The target is a zeta toxin family protein from Xanthomonadaceae, possibly a single domain of it: MSDGKLPGGEHERIFGEEIIPKSGLSEKSSFQHPRAVILAGQPGAGKGSLAEMAERELDWNVVKVDPDKLREFHPQVSDFRDAHPYTWSGLTHPDASQWAEELLKATFDGKKNLIFDTTLSNGEWSAGLIKDLQAHGCDVEVRAMSAHKLESELGVDQRFTRLLDQRGHGRYVPEGARDAIYDKLPASLEIVQQQTTAPIRLFNTRAAGQV

The starting design is a 71-residue minibinder: MTQDQLDYFEDIEEEFKDLKELYREVKEMRKRAGGEEGRKLDRMLRILKQMIKETGELIGIYRKMKEKSEQ

The two are predicted to dock like this:
């Protein structure tokens, strides 16, 4: 099995020639005090709605950094999904994570509005990022989508579906309850709250827009 | 390897344990099932077996990446 990691030249070419243009970075406005919206939570339903809402609030004048969508720029992603349906996300991850960090830096250097779609699984690393953004004049807000606690009582079917979904494969897994049984989000949010002044807004996946 | 990639490696190692544990649970349920339920559990076992195989291979890839970065 190919290890999936691209040669450095190809990685850089895709970033400069495909990812940067598709992001619209050069066409977005620079601000003295850019807004940064950090979307947090497990992959799945609801977080896409938060991303769209944030984009609307910023009049689409924003660079969105979404590591899962960056996987689609990998030249072998379709072949990996076909041949390795349960590990394709891991095969594309080294390049996708690097592209996300590079795009985040480019957006930050350009003083553009930012939407960063993350799991917030490492609260100390995330708090560090928020502090860096705030120190450079960004107005940072965290919007989190929490997994529902009923996952602790999930049967075999739902645990099976969760393991499928954790491979970042939305369109290749059965529909149903996807959210992880374990969720690091509460601990990460506590760290962010303790270490930064960024406001945190919570959204409920069950209520998808209502009570 | 970046810290993000090391964290990801740790996550897939934990998932590997979860996959194997779930496989054992479904296998036990299969012993007591028949008919439609048995066929569903057989499908789950086939998928879990393949997930375990593929995840083991992926862990091997990440382990080699980590060794390279440590010299």

The site is mostly helical. One part runs from the target's H84–T87 loop into the helix bearing G90, H93 and P94. Another offers the nonpolar side chains of V156, F160, L163 and L164 among the charges of D157, R159 and R167. The binder lays two helices across both parts. All structures described here, and every gain, loss or lack of change in binding, come from computation and have not been measured.

Each mutant is compared with the parent sequence, meaning the best design so far, which at first is the starting design.

E54→T is predicted to diminish binding sharply. In the parent, this helix 2 glutamate lies against the target's H84, Y86 and T87, hydrogen bonding to the backbone of Y86 and T87 and to the T87 side chain. The mutant yields no reliable bound structure, so its contacts cannot be read. Threonine is probably too short to reach the loop from the same place on the helix.

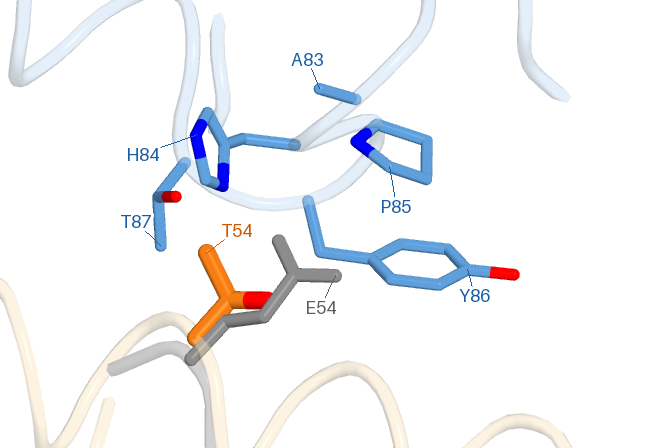
E54→T overlaid on the parent's pose near target residues A83–T87, with the old side chain in gray, the new one in orange and the target's residues in blue. In every panel, a dashed line is a polar contact in that particular model; only those that persist from model to model count as bonds in the text.

The E54→L mutant is also predicted to bind far more weakly, and it cannot be placed on the target with confidence. Leucine offers more nonpolar surface than threonine, but its side chain forms no hydrogen bonds. Covering the loop's polar groups without giving them partners would be costly.

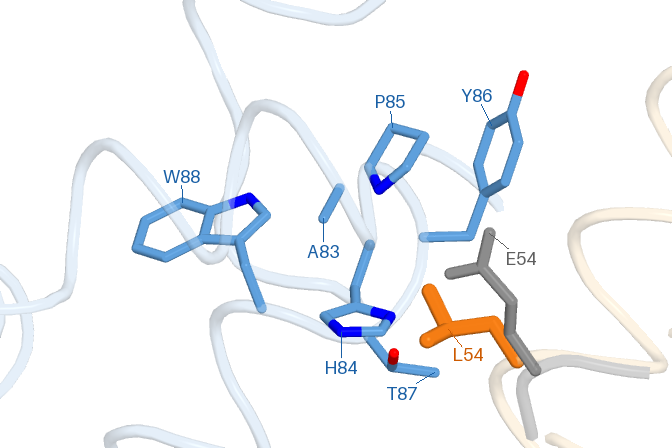
E54→L superimposed on the parent's pose, beside target residues A83–W88.

L58→G is computed to be strongly unfavorable. One turn along helix 2 from E54, the parent's leucine rests against the target's T87, G90 and L91. With glycine, the model finds no trustworthy binding mode. Removing the side chain presumably leaves a gap, and glycine's flexibility may also weaken the helix, though this mutant cannot separate the two effects.

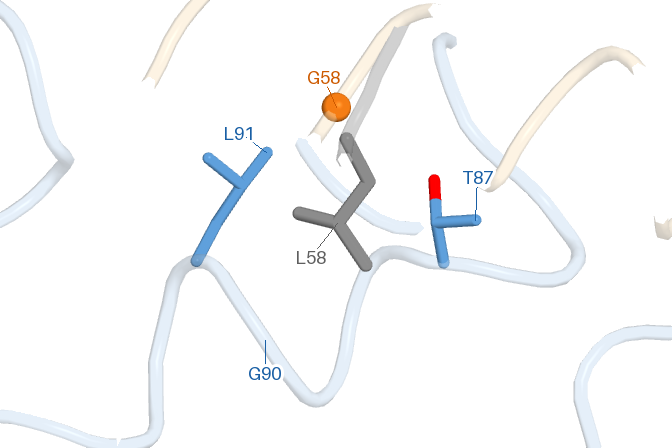
L58→G with the target's T87, G90 and L91.

M44→R is predicted to boost binding substantially. The helix 2 methionine touches the target's V156 and F160. Arginine gives up V156 but stays against F160 and adds a salt bridge to D157. It seems to suit this border between nonpolar and charged surface, with a hydrocarbon stem for the ring and a positive tip for the acid.

Elsewhere, the binder's E25 gains contact with V156, while its E15 packs less against R167, its D18 loses a salt bridge to R162, and its L19 eases away from L163. The mutant becomes the parent sequence, and R44 is carried forward.

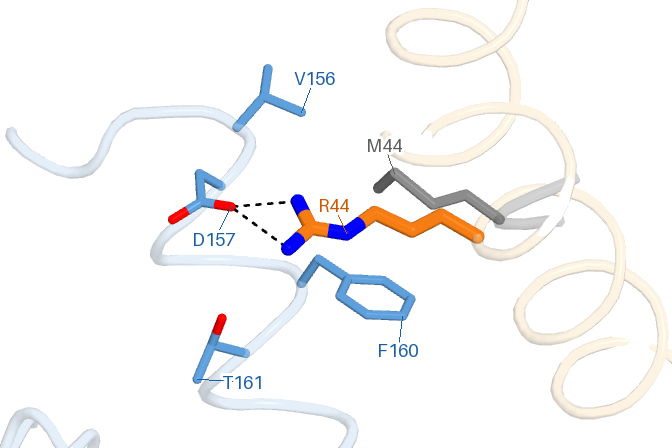
M44→R among target residues V156, D157, F160 and T161.

With E15→D, the binder is predicted to bind more weakly. In the current parent, this helix 1 glutamate pairs with the target's R167 and leans on L163. Aspartate keeps the salt bridge but loses L163, and the return of the binder's D18 and L19 to the target's R162 and L163 does not compensate. Charge alone is apparently insufficient here. Glutamate's extra methylene gives it more reach, and it is also the better helix former.

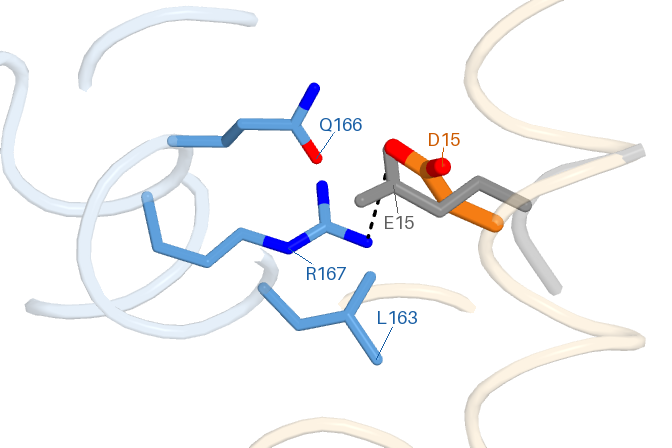
E15→D next to the target's L163, Q166 and R167.

E54→K is computed to be highly unfavorable. The parent's glutamate fits against the whole H84–T87 stretch of the target, whereas the lysine mutant has no dependable docked structure. Lysine has ample length, but it reverses the charge and donates hydrogen bonds where glutamate accepts them. That is likely a poor match for backbone NH groups in the loop.

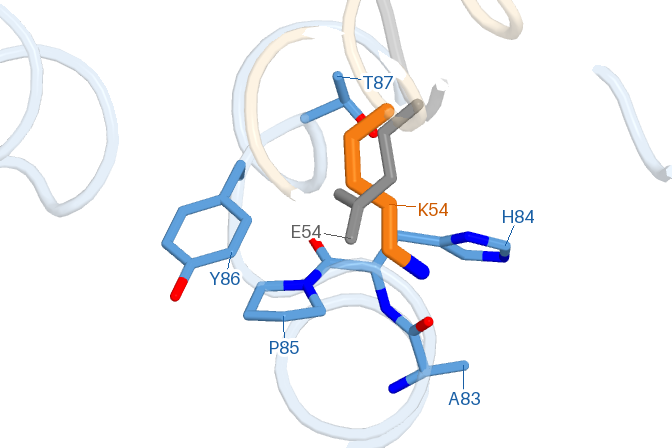
E54→K laid onto the parent's pose, with target residues A83–T87.

E25→Y is predicted to diminish binding. From helix 1, the glutamate forms a salt bridge with the target's R159 and touches V156, while tyrosine makes no lasting contact with the target. The binder's L22 also loses R159, and its M51 loses L164. A potentially repulsive approach between the binder's D18 and the target's E151 disappears, but the balance is still negative. The ring evidently offers nothing to replace the ion pair.

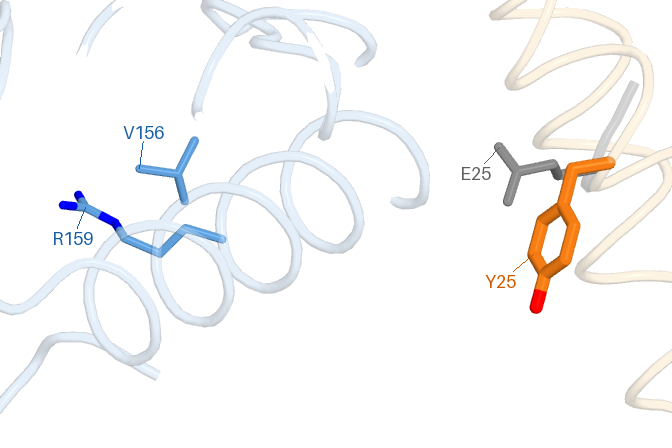
E25→Y alongside the target's V156 and R159.

The T2→N mutant is predicted to bind more tightly. Position 2 lies in the loop just before helix 1, where threonine only grazes the target's E101. Asparagine settles against E101 and hydrogen bonds to S97. Its amide reaches a little farther than threonine's hydroxyl, which plausibly lets it engage this polar patch. The substitution is kept, so the parent sequence now carries both N2 and R44.

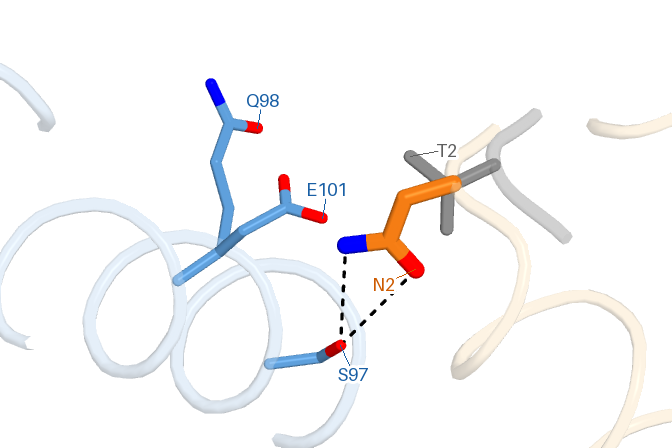
T2→N facing target residues S97, Q98 and E101.

Y8→H is computed to be unfavorable. The helix 1 tyrosine lies against the target's G90 and H93 and hydrogen bonds to the G90 backbone. Histidine retains H93 but loses G90 altogether, even as the binder's M51 picks up L163 and R167. Having no side chain, a glycine leaves its backbone accessible, and tyrosine seems to have the length to take advantage of that.

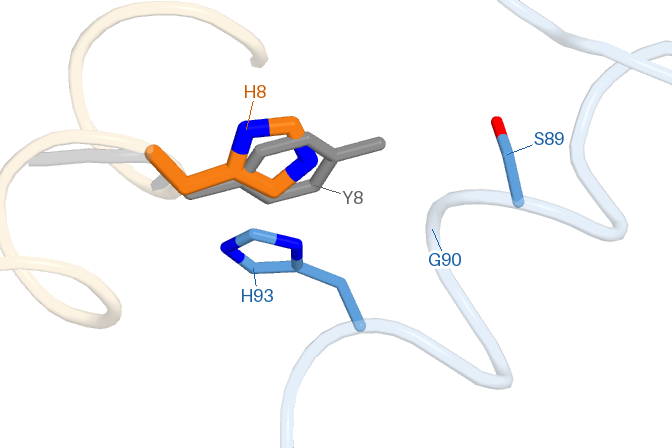
Y8→H with the target's S89, G90 and H93.

The substitution N2→H is predicted to diminish binding. Asparagine's hydrogen bond to the target's S97 disappears, along with its close fit against E101, and histidine merely brushes Q98 and E101. Although histidine can form hydrogen bonds, its bulkier ring probably cannot put a donor or acceptor where the amide does.

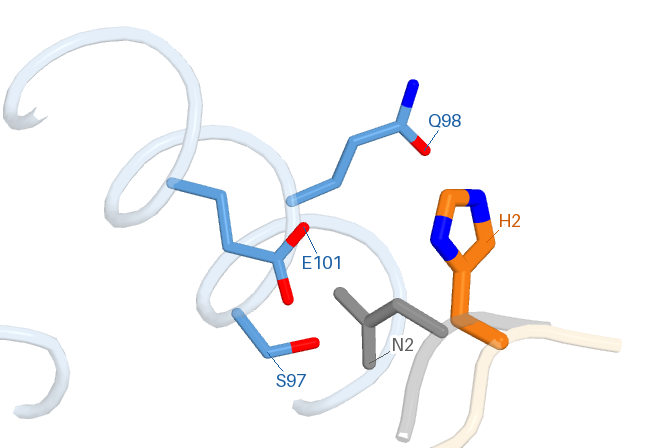
N2→H near the target's S97, Q98 and E101.

For L19→F, the prediction is weaker binding. The parent's leucine, on helix 1, makes only glancing contact with the target's L163 and R167, and phenylalanine presses against both. The contacts therefore do not explain the result. A larger side chain can touch more of the target without improving the design.

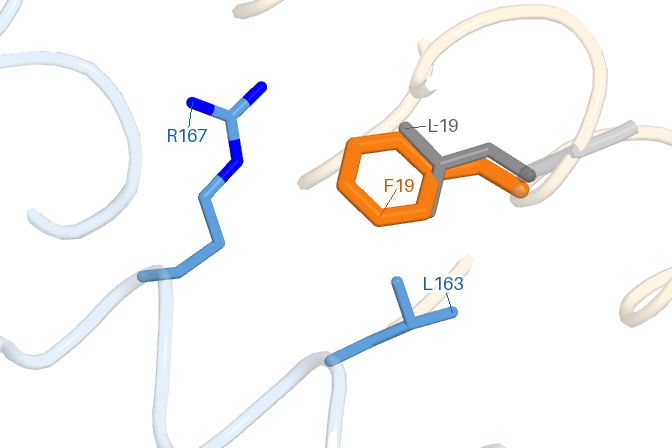
L19→F beside target residues L163 and R167.

N2→Y is predicted to diminish binding greatly. Tyrosine lies against the target's Q98 in place of asparagine's contacts with S97 and E101, and the binder's L19 moves closer to L163. Taken with threonine and histidine, this suggests that position 2 needs a compact polar group with the right reach. The largest of these side chains fares worst against asparagine.

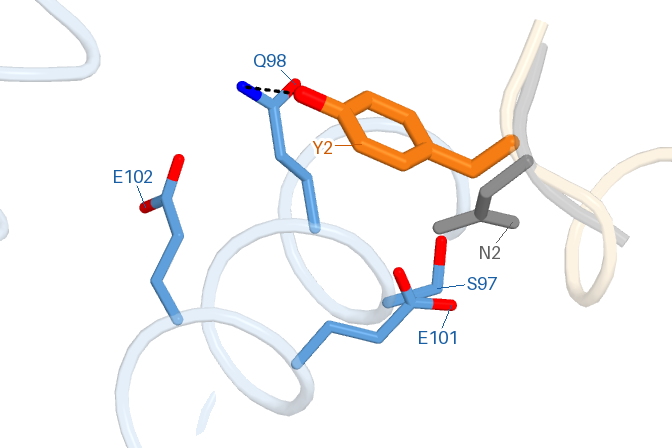
N2→Y with the target's S97, Q98, E101 and E102.

The E54→M mutant is predicted to bind much more weakly, and its position on the target is uncertain. Methionine is unbranched and close to glutamate in length, but it cannot reproduce the hydrogen bonds to the target's Y86 and T87. A similar shape does not appear to be enough.

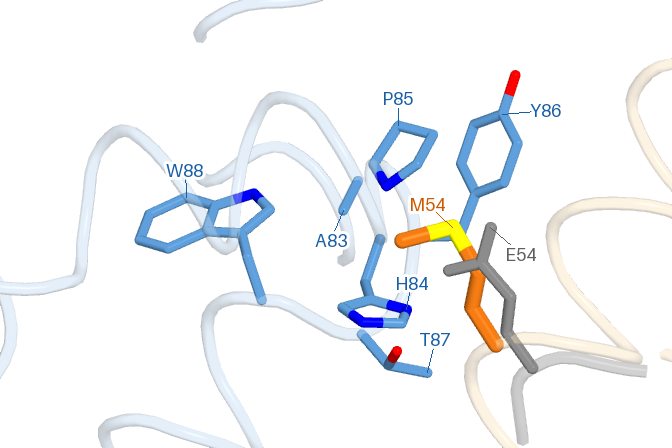
E54→M placed on the parent's pose, next to target residues A83–W88.

E15→P is computed to be unfavorable. Proline trades the salt bridge to the target's R167 for contact with P174, and the binder's T55 loses its own hydrogen bond to R167. The binder's M51 gains L163 and its D18 moves away from the like-charged E151, without making up the difference. Like aspartate, proline lacks glutamate's reach, and with no backbone NH it may also distort helix 1.

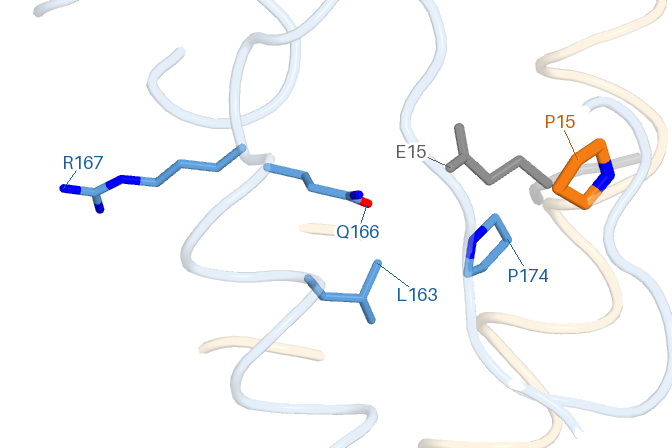
E15→P among the target's L163, Q166, R167 and P174.

Y8→Q is predicted to diminish binding severely. Like histidine, glutamine keeps the target's H93 but loses both the packing and the hydrogen bond at G90, while the binder's L19 gains L163. The shared loss points to G90 as an important partner for tyrosine. Glutamine may suffer more because it also lacks a ring to lay against H93.

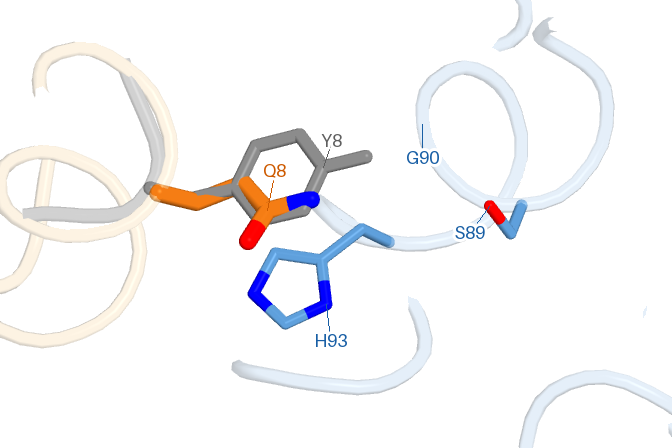
Y8→Q near target residues S89, G90 and H93.

E54→Y is computed to be very unfavorable. This mutant does have a modelled pose, in which tyrosine contacts the target's Y86 and T87 and the binder's M51 gains L163. However, the H84 contact and all of glutamate's hydrogen bonds to the loop are gone. This supports the inference that position 54 depends on polar bonds that packing cannot replace.

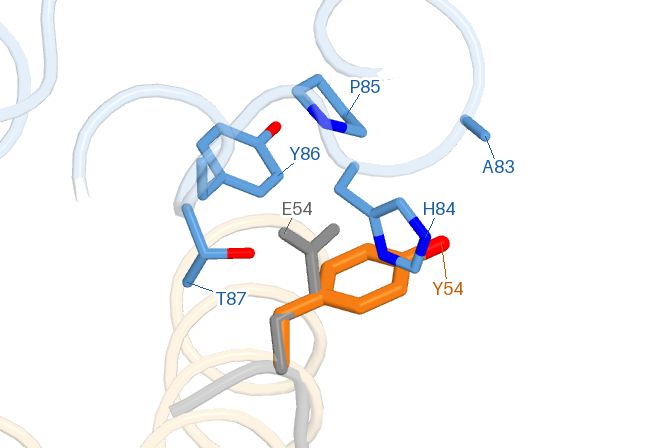
E54→Y against target residues A83–T87.

With E54→N, the binder is predicted to bind far more weakly, and no convincing complex emerges. Asparagine can accept hydrogen bonds, but it is shorter than glutamate and uncharged. Across the substitutions at this position, the target's Y86 and T87 seem to call for a carboxylate held at glutamate's distance from the helix.

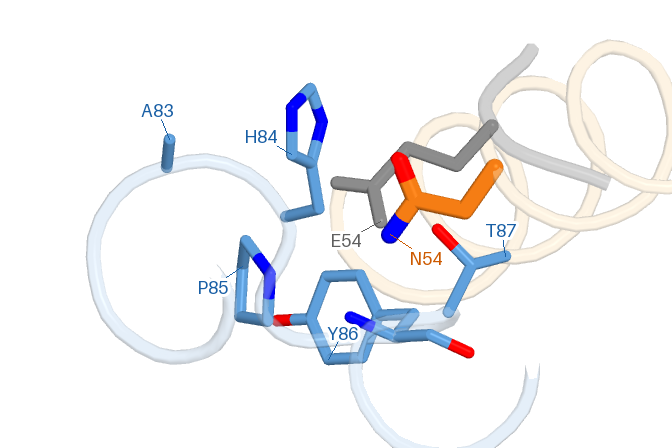
E54→N overlaid on the parent's pose, with target residues A83–T87.

The best design overall carries T2→N + M44→R. It is predicted to bind far more tightly than the starting design, and its interface is modelled with confidence.

Its sequence is: MNQDQLDYFEDIEEEFKDLKELYREVKEMRKRAGGEEGRKLDRRLRILKQMIKETGELIGIYRKMKEKSEQ

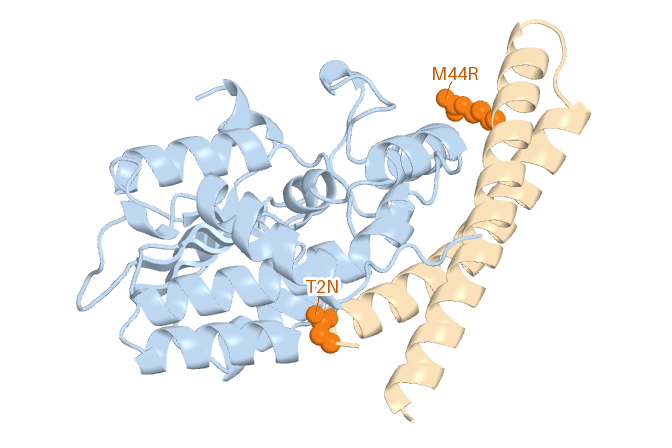
The final complex, with the target in pale blue, the binder in pale orange and the side chains that differ from the start as orange spheres.

Against this target, the predictions favor a binder that satisfies the backbone around Y86, T87 and G90. That means glutamate at binder position 54, tyrosine at 8, and a nonpolar side chain such as leucine at 58 to cover T87, G90 and L91. The binder's L22, I47, L48 and M51 supply further packing across the target's Y86, V156, F160 and L164, though no mutant tests them.

Around this core, the predictions favor well-matched polar partners: arginine at binder position 44 for the target's D157 and F160, glutamates at 15 and 25 for R167 and R159, and asparagine at 2 for S97 and E101. They disfavor every tested replacement of E54, glycine at 58, smaller polar residues at 8, aspartate or proline at 15, and aromatic rings at 2, 19 or 25. Added bulk is not computed to help at any position tried, unless it brings a polar group to a suitable partner on the target.